The target is a STAS domain-containing protein from Actinocrinis, possibly a single domain of it: MSGSTRKDTLVLTTTNEPPGLSVSGVLDIPDVDAFSLALHEAATRVEGNVSVDLSGLRAACAEGLLAMVNAARRLASEDRQLIARSLSTPQRQLLKLAGWDRAPGLVVAE

The starting binder is a nanobody of 113 residues: DVQLVESGGGLVQPGGSLRLSCAASESLRNILLVAWYRQGPGEQRELVAVIFIGADPGYADSVKGRFTISRDNAKNMVYLLMSNLRPEDTAVYYCNRGEMGPWGQGTQVTVSS

Predicted structure:
């Protein structure tokens, strides 16, 4: 039974050192709009790169990962990068097979 | 909740072919990605292939050139066509929308002479 996993709250926290966002919990389809907005707000708060700490992210739908990739593409048009930190091994593999790890503006880091 | 149910596994000789099916309980048009995973005895689950709306599929290096993933939106089905099967392809195969629980029961593929 997966009821508790589906009830895990996505928690999005603004970070300042480095500037960006910290993500924890489960990122499912109903959360994607809130996640996209948080990424946009983090990008407008600063002029440089945006760091996204994913160490607390226990599961993410593909739509959520794509939202992050699209935020990176938008930053690339401004010569900025989205630095995705601590993606899990399965999430990294998914990005690789999707070709998203090579998206302009995205840096996949530890 | 979208339910994904695997089927089509079986016993096959090395060099043989098998087609796995993944049936979705809702329209595939609302699902960006379906992926096939496999897990051998005592091993961790590994990603095998992914298919997206409107994009080319992706494959793990271990199956590239031998496996083909496809989707039929009218039937709400995703397929994994496995050709030139090898004993190391023996595993339980699962389909999922990425790394989202819960996982189905999977479908057993056994490649043995």
């Amino acid at each position: 039974m997966s009821g508790s996993t589906r009830k895990d709250t996505l928690v999005l926290t603004t970070t300042n050192e480095p500037p960006g966002l910290s993500v924890s919990g489960v990122l499912d389809i109903p959360d994607v709009d809130a996640f996209s907005l948080a990424l946009h707000e983090a990008a407008t708060r600063v002029e440089g790169n945006v760091s996204v700490d994913l160490s607390g992210l226990r599961a993410a739908c593909a739509e959520g990962l794509l939202a992050m990739v699209n935020a990176a593409r938008r930053l690339a048009s401004e010569d900025r990068q989205l630095i995705a930190r601590s993606l899990s091994t399965p999430q990294r593999q998914l990005l690789k097979l999707a070709g998203w790890d090579r998206a302009p503006g995205l840096v996949v880091a530890e | 909740d979208v339910q994904l149910v695997e089927s089509g596994g079986g016993l096959v000789q090395p060099g043989g072919s098998l087609r796995l099916s993944c049936a979705a309980s809702e329209s595939l048009r609302n699902i960006l990605l379906v992926a096939w995973y496999r897990q051998g005895p005592g091993e961790q689950r590994e990603l095998v292939a992914v298919i997206f709306i409107g994009a080319d599929p992706g494959y793990a290096d271990s199956v590239k050139g031998r496996f083909t993933i496809s989707r039929d939106n009218a039937k709400n089905m995703v397929y994994l066509l496995m050709s030139n099967l090898r004993p190391e392809d023996t595993a339980v195969y699962y389909c999922n929308r990425g790394e989202m629980g819960p996982w189905g029961q999977g479908t057993q593929v056994t490649v043995s002479s």

The site combines helical target residues, including Ala62, Glu63, Leu66, Gln91, Leu94, Leu97 and Ala98, with loop residues such as Val26, Asp28, Ala59, Ala60 and Trp100. The binder meets it with CDR1, CDR2, CDR3 and framework Leu47. Numbering runs sequentially along each chain, not by an antibody scheme. All structures and outcomes here come from computed predictions of the interface, not from measurement. Every swap is made in the binder's running best, initially the starting sequence.

Problem: After L32I+R97T, does predicted binding go down?

Solution: Yes, it goes down. In CDR1, Leu32 lies against the target's Ala62, Glu63, Leu66 and Trp100, while Arg97 in CDR3 forms a salt bridge with target Asp28. The variant cannot be placed reliably, so neither swap can be singled out.

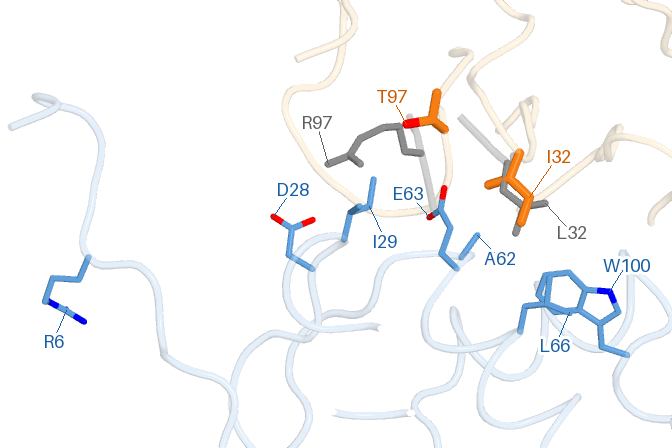
L32I+R97T near target Asp28, Glu63 and Leu66, with old side chains in gray, new ones in orange and target residues in blue. The close-ups each come from a single predicted structure, whose polar contacts are dashed; some don't hold up in repeat predictions, and the text doesn't count them.

Problem: Is the N30I+G98I variant predicted to be a stronger binder?

Solution: No, weaker. Asn30 in CDR1 only grazes target Glu63, and Gly98 in CDR3 grazes target Leu94. The variant's placement is uncertain. Replacing glycine with a branched side chain may crowd or stiffen the loop, though the swaps are not separated.

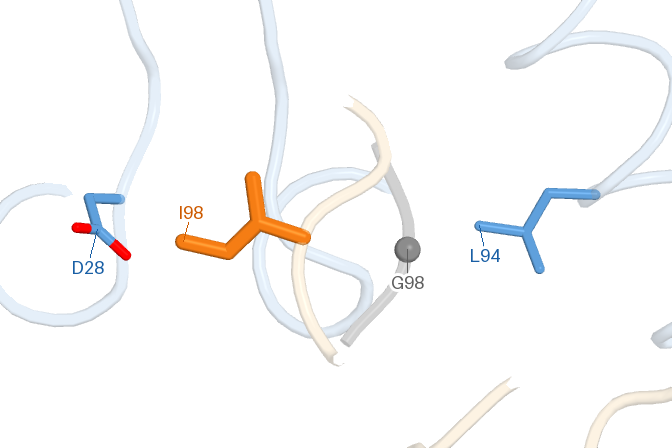
G98I with target Asp28 and Leu94.

Problem: Suppose someone swaps in F52Y+R97F+P102G. Is that a predicted upgrade?

Solution: No, a large downgrade. Phe52 in CDR2 rests on the target's Ala98 and Trp100, Arg97 pairs with its Asp28, and Pro102 in CDR3 makes no lasting contact. With no dependable model of the new complex, the cause stays open.

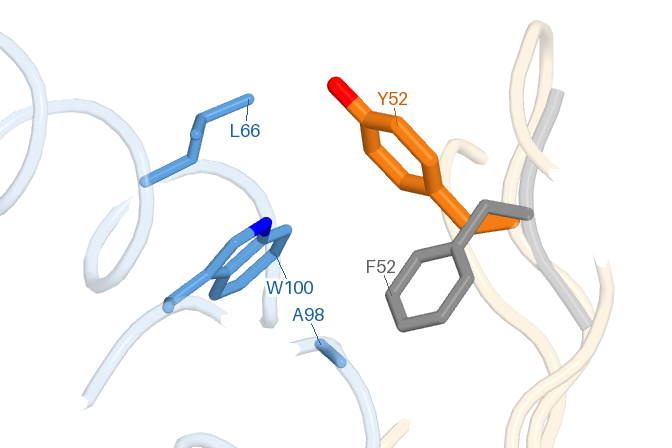
F52Y with target Leu66, Ala98 and Trp100.

Problem: Would you keep the N30S+I31L variant or drop it?

Solution: Keep it; predicted binding improves, making this the running best. Both CDR1 positions brush target Glu63 before and after, and now brush Ile29 too. Farther away, binder Glu99 gains a backbone-to-backbone hydrogen bond with target Ala60, so the pair may help by adjusting how the binder sits.

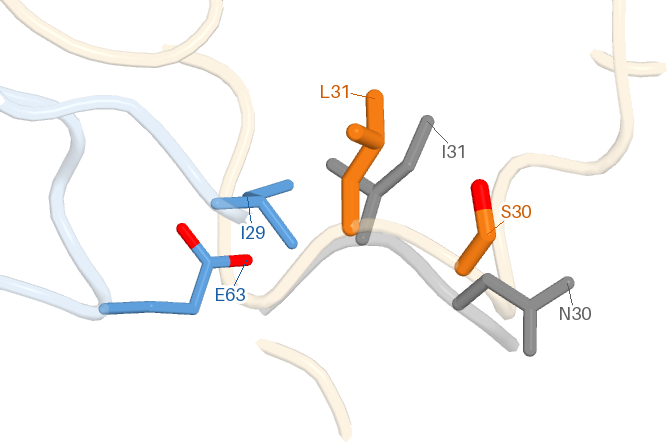
N30S+I31L with target Ile29 and Glu63.

Problem: With Y59V+E99F+M100I, does modelled binding fall?

Solution: Yes, it falls. Position 59 in CDR2 still skims target Leu97. In CDR3, position 99 keeps the target's Ala60 and Pro90 as partners, and position 100 keeps Asp28, Ala59, Ala60 and Cys61. These unchanged contacts do not explain the loss.

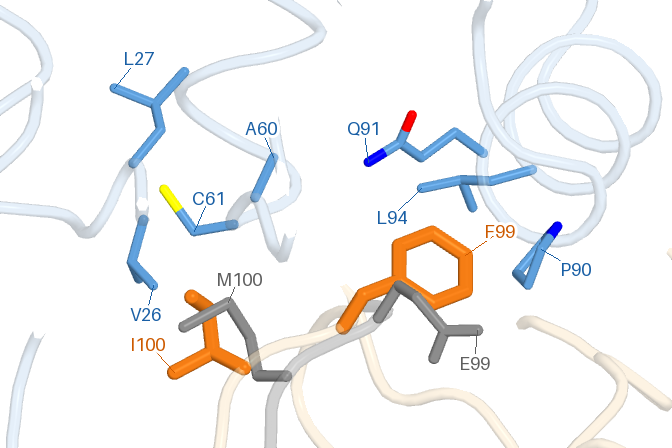
M100I and E99F with target Val26, Ala60, Cys61 and Pro90.

Problem: Is F52H expected to make a stronger binder?

Solution: Yes, stronger, and it joins the running best. Phe52 presses on target Ala98, whereas the smaller, more polar histidine only brushes it, and binder Leu47 loses a backbone hydrogen bond to target Gln93. The gain belongs to this swap, but the contacts do not account for it.

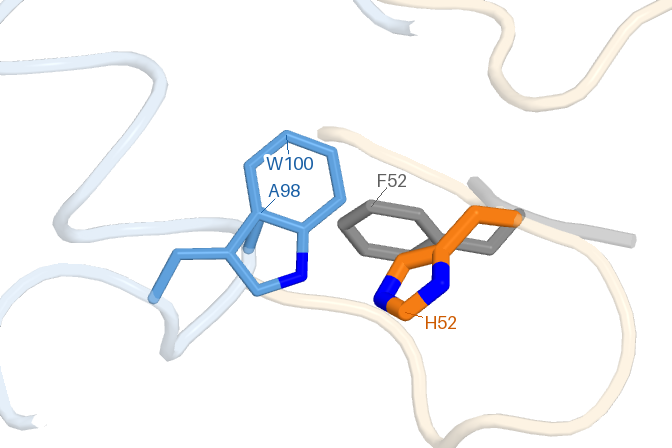
F52H with target Ala98 and Trp100.

Problem: Suppose we introduce L33A+G98W. Is that an upgrade in the prediction?

Solution: No, a steep downgrade, with no trustworthy placement. Leu33 in CDR1 sits against the target's Ala62 and Leu94, and Gly98 lies just within reach of those residues and Ala60. Alanine may leave a hydrophobic gap, tryptophan may not fit, or both.

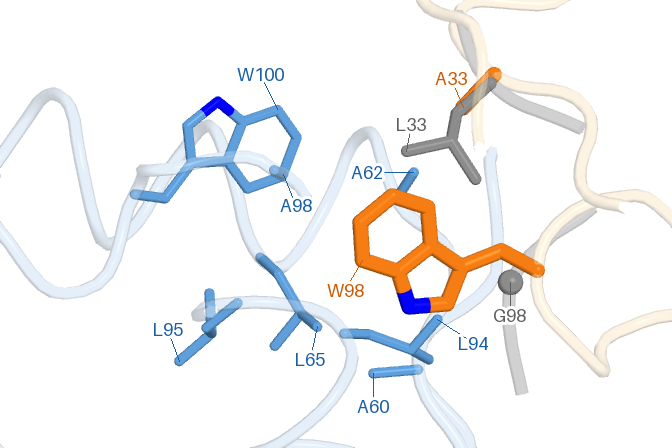
G98W and L33A with target Ala60, Ala62, Leu94 and Trp100.

Problem: Would you keep or drop L32V+E99F?

Solution: Keep it; computed binding improves, and both swaps carry forward. The shorter Val32 retains target Glu63 and Leu66 but lets go of Ala62 and Trp100, and binder Leu33 takes up the Trp100 contact. Phe99 stays against target Pro90 without the Ala60 hydrogen bond, and binder Met100 leaves target Ala59. The contacts are reshuffled without showing which swap helps.

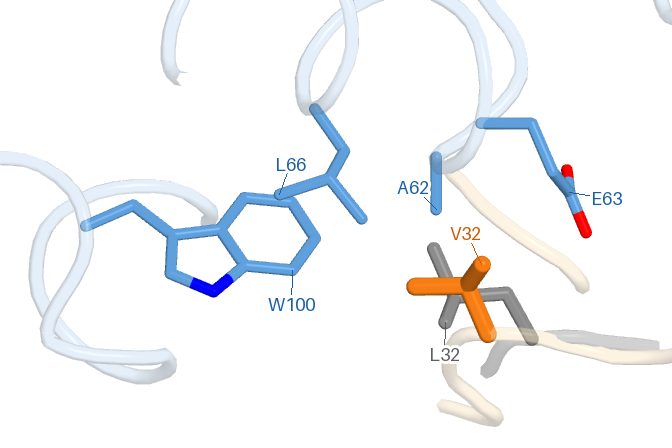
L32V with target Ala62, Glu63, Leu66 and Trp100.

Problem: After L31F+L33R, does predicted binding decline?

Solution: Yes, sharply. Leu31 has only a glancing contact with target Glu63, but Leu33 nestles among the target's Ala62, Leu94 and Trp100. A long, charged arginine plausibly suits that nonpolar patch poorly, although the variant's position is unresolved and Phe31 may contribute.

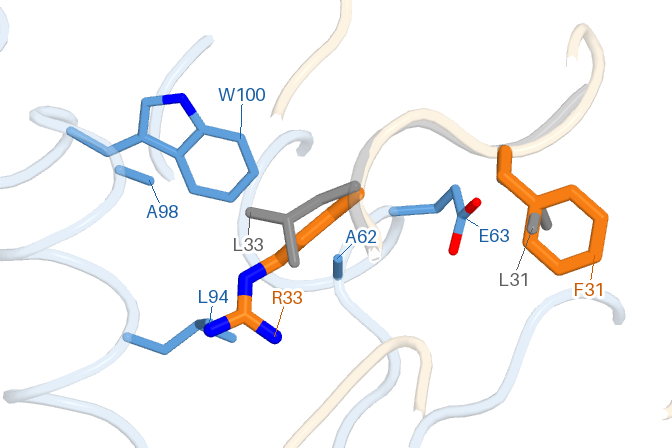
L33R and L31F, laid onto the earlier design's pose, with target Ala62, Glu63, Leu94 and Trp100.

Problem: Is the G101I variant a stronger binder in the model?

Solution: Yes, stronger, and it becomes the running best. Gly101 in CDR3 has no steady partner, while isoleucine reaches the target's Val26 and Ala59. Covering this small hydrophobic surface is the likely source of the gain.

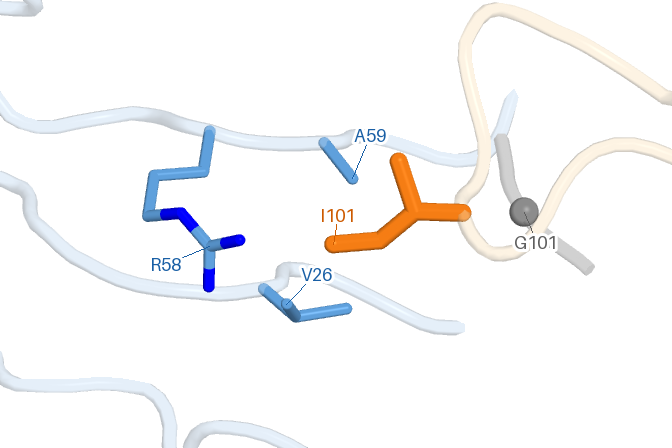
G101I with target Val26, Arg58 and Ala59.

Problem: Suppose V50Y goes in. Would predicted binding get an upgrade?

Solution: No, a major downgrade. Val50 in CDR2 leans on target Leu97. Tyrosine keeps that contact, hydrogen-bonds to the Leu97 backbone and reaches Ala98, while binder Phe99 picks up target Gln91. Added contacts do not explain a loss; perhaps the ring is too bulky for this spot.

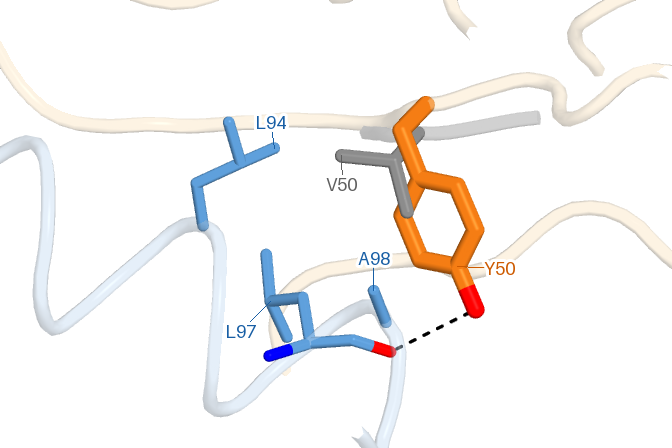
V50Y with target Leu94, Leu97 and Ala98.

Problem: Should Y59T be kept or dropped?

Solution: Either way; predicted binding hardly shifts, and the running best retains tyrosine. Tyr59 only skims target Leu97, and threonine has no steady contact, suggesting that this ring contributes little.

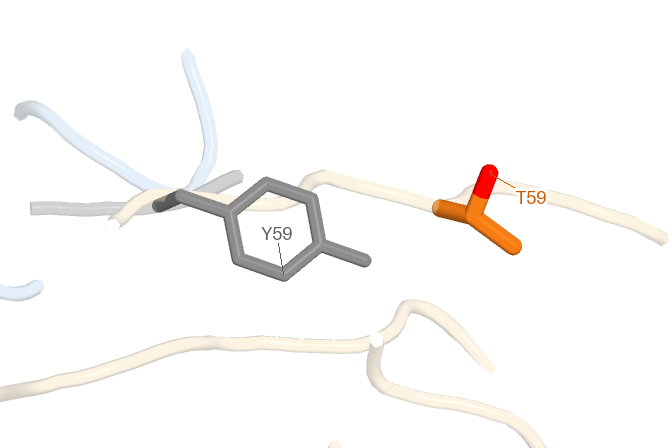
Y59T, with the old binder laid onto the new pose and no target residue close enough to draw.

Problem: After G54D+A55G+F99D, does computed binding go down?

Solution: No, it goes up, and all three swaps enter the running best. CDR2 positions 54 and 55 stay clear of the target. Phe99, which in the current model again has the backbone bond to target Ala60, gives way to an aspartate that keeps this bond and trades Pro90 for contact and a hydrogen bond with Gln91.

Binder Met100 also gains the target's Val26 and Ala59, and binder Leu33 exchanges target Leu94 for Ala98. A carboxylate pairs well with glutamine's amide, making Asp99 a plausible but unisolated contributor.

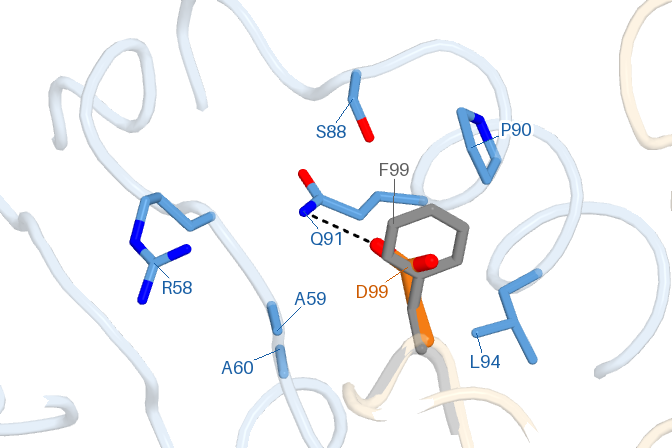
F99D with target Ala60, Pro90 and Gln91.

Problem: Does V32L give a stronger predicted binder?

Solution: No, it is expected to bind about as well, so valine stays. Both residues touch the target's Ala62, Glu63 and Leu66. Leucine also reaches Trp100, but binder Leu33 loses that residue and Ala98, so the changes may cancel.

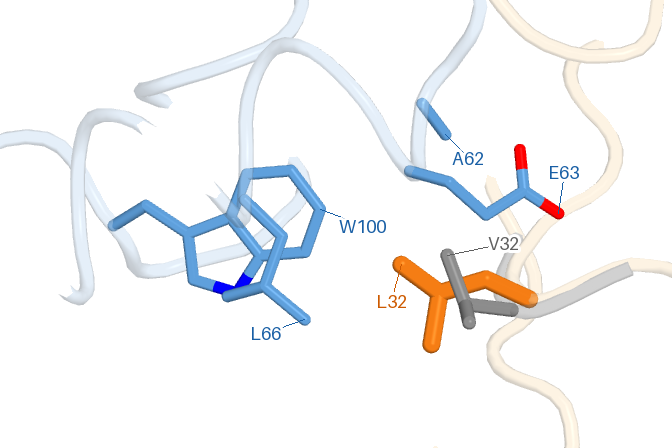
V32L with target Ala62, Glu63, Leu66 and Trp100.

Problem: Suppose we try R97M. Is that a modelled upgrade?

Solution: No, more of a wash, and arginine stays. Methionine gives up the salt bridge with target Asp28, settles against Ile29 and preserves a backbone hydrogen bond with Ala62. The charge pair appears replaceable, perhaps because hydrophobic contact compensates.

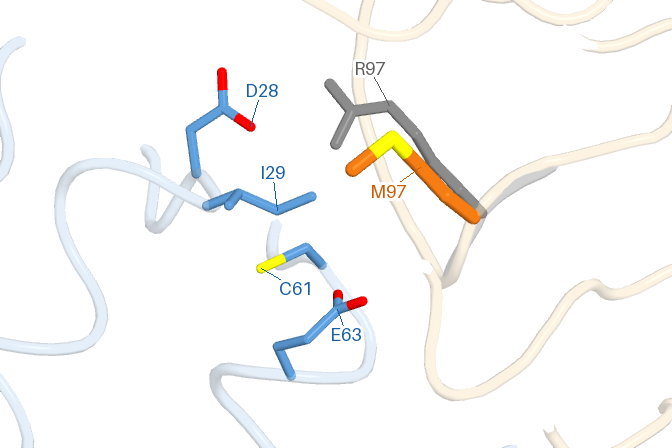
R97M with target Asp28, Ile29, Cys61 and Glu63.

Problem: Would you keep the V32L+D99G variant or drop it?

Solution: Drop it; predicted binding suffers. Leu32 again reaches target Trp100, while Gly99 loses the hydrogen bonds to target Ala60 and Gln91. Binder Leu33, Arg97 and Met100 lose their links to target Ala98, Ala62 and Val26, respectively. Since V32L alone is neutral, D99G is the likely cause, perhaps by loosening CDR3.

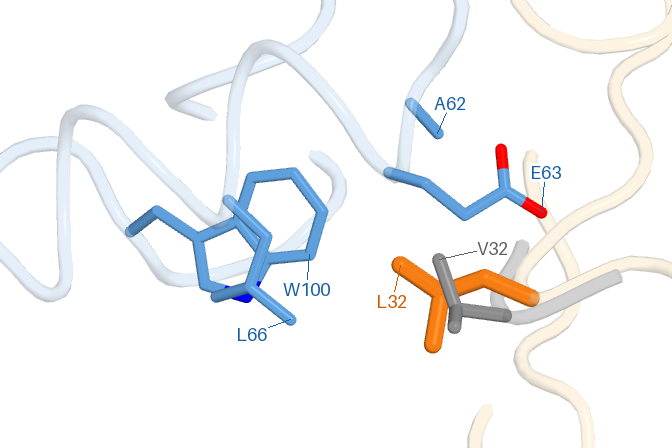
V32L with target Ala62, Glu63, Leu66 and Trp100.

Problem: With S30N+G58A, does predicted binding drop?

Solution: No, it stays level, and neither swap is adopted. Asn30 keeps serine's faint contact with target Glu63 but loses Ile29. In CDR2, Ala58 rests on target Leu97, which glycine only grazes. These small changes bring no clear net benefit.

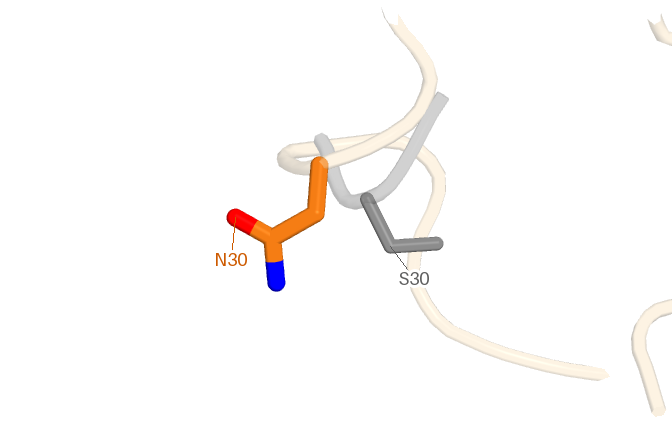
S30N, with no target residue close enough to draw.

Problem: Is the S30N+L33D variant expected to bind more strongly?

Solution: No, it is predicted to be much weaker. Asn30 loses steady contact. Asp33 keeps target Ala62 but abandons Ala98 and Trp100, and despite a backbone hydrogen bond to Glu63, it puts negative charge beside that acidic residue.

Binder Val32 and Met100 lose target Ala62 and Val26, respectively, and His52 loses a hydrogen bond to the target's Ala98 backbone. S30N is tolerated in the previous variant, so repulsion and lost hydrophobic contact at position 33 are the likely causes.

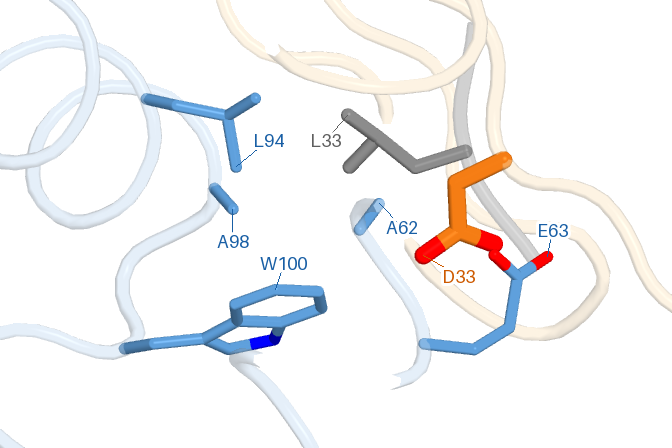
L33D with target Ala62, Glu63, Ala98 and Trp100.

The best design overall carries N30S+I31L+L32V+F52H+G54D+A55G+E99D+G101I. It has a confidently modelled interface and is predicted to bind far better than the start.

Its sequence is: DVQLVESGGGLVQPGGSLRLSCAASESLRSLVLVAWYRQGPGEQRELVAVIHIDGDPGYADSVKGRFTISRDNAKNMVYLLMSNLRPEDTAVYYCNRGDMIPWGQGTQVTVSS

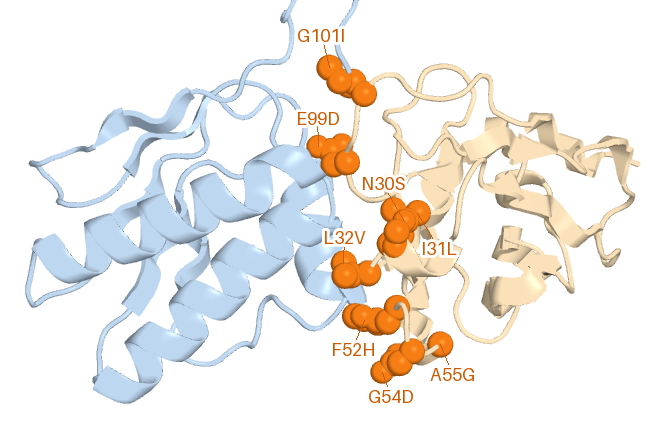
The whole final complex, with the target in pale blue, the binder in pale orange and side chains that differ from the start as orange spheres.

Against this target, the predictions favor moderately sized hydrophobic side chains on the helical surface. Binder position 32 takes valine or leucine beside target Glu63 and Leu66, and Leu33 covers the target's Ala62, Ala98 and Trp100. Binder Leu47 and Val50 meet target Leu97. At position 52, histidine is preferred to phenylalanine, and in the final model it hydrogen-bonds to the target's Ala98 backbone.

In CDR3, the predictions favor hydrophobic Met100 and Ile101 over the target loops around Val26 and Ala59, with backbone hydrogen bonds from binder positions 97 and 99 to target Ala62 and Ala60. Asp99 offers target Gln91 a polar partner, while position 97 accepts arginine or methionine.

The predictions disfavor tyrosine at binder position 50 and, probably, glycine at 99. Every variant that shrinks or charges Leu33, or enlarges Gly98, also fares worse, so those changes are best avoided, although each is tested only alongside another swap.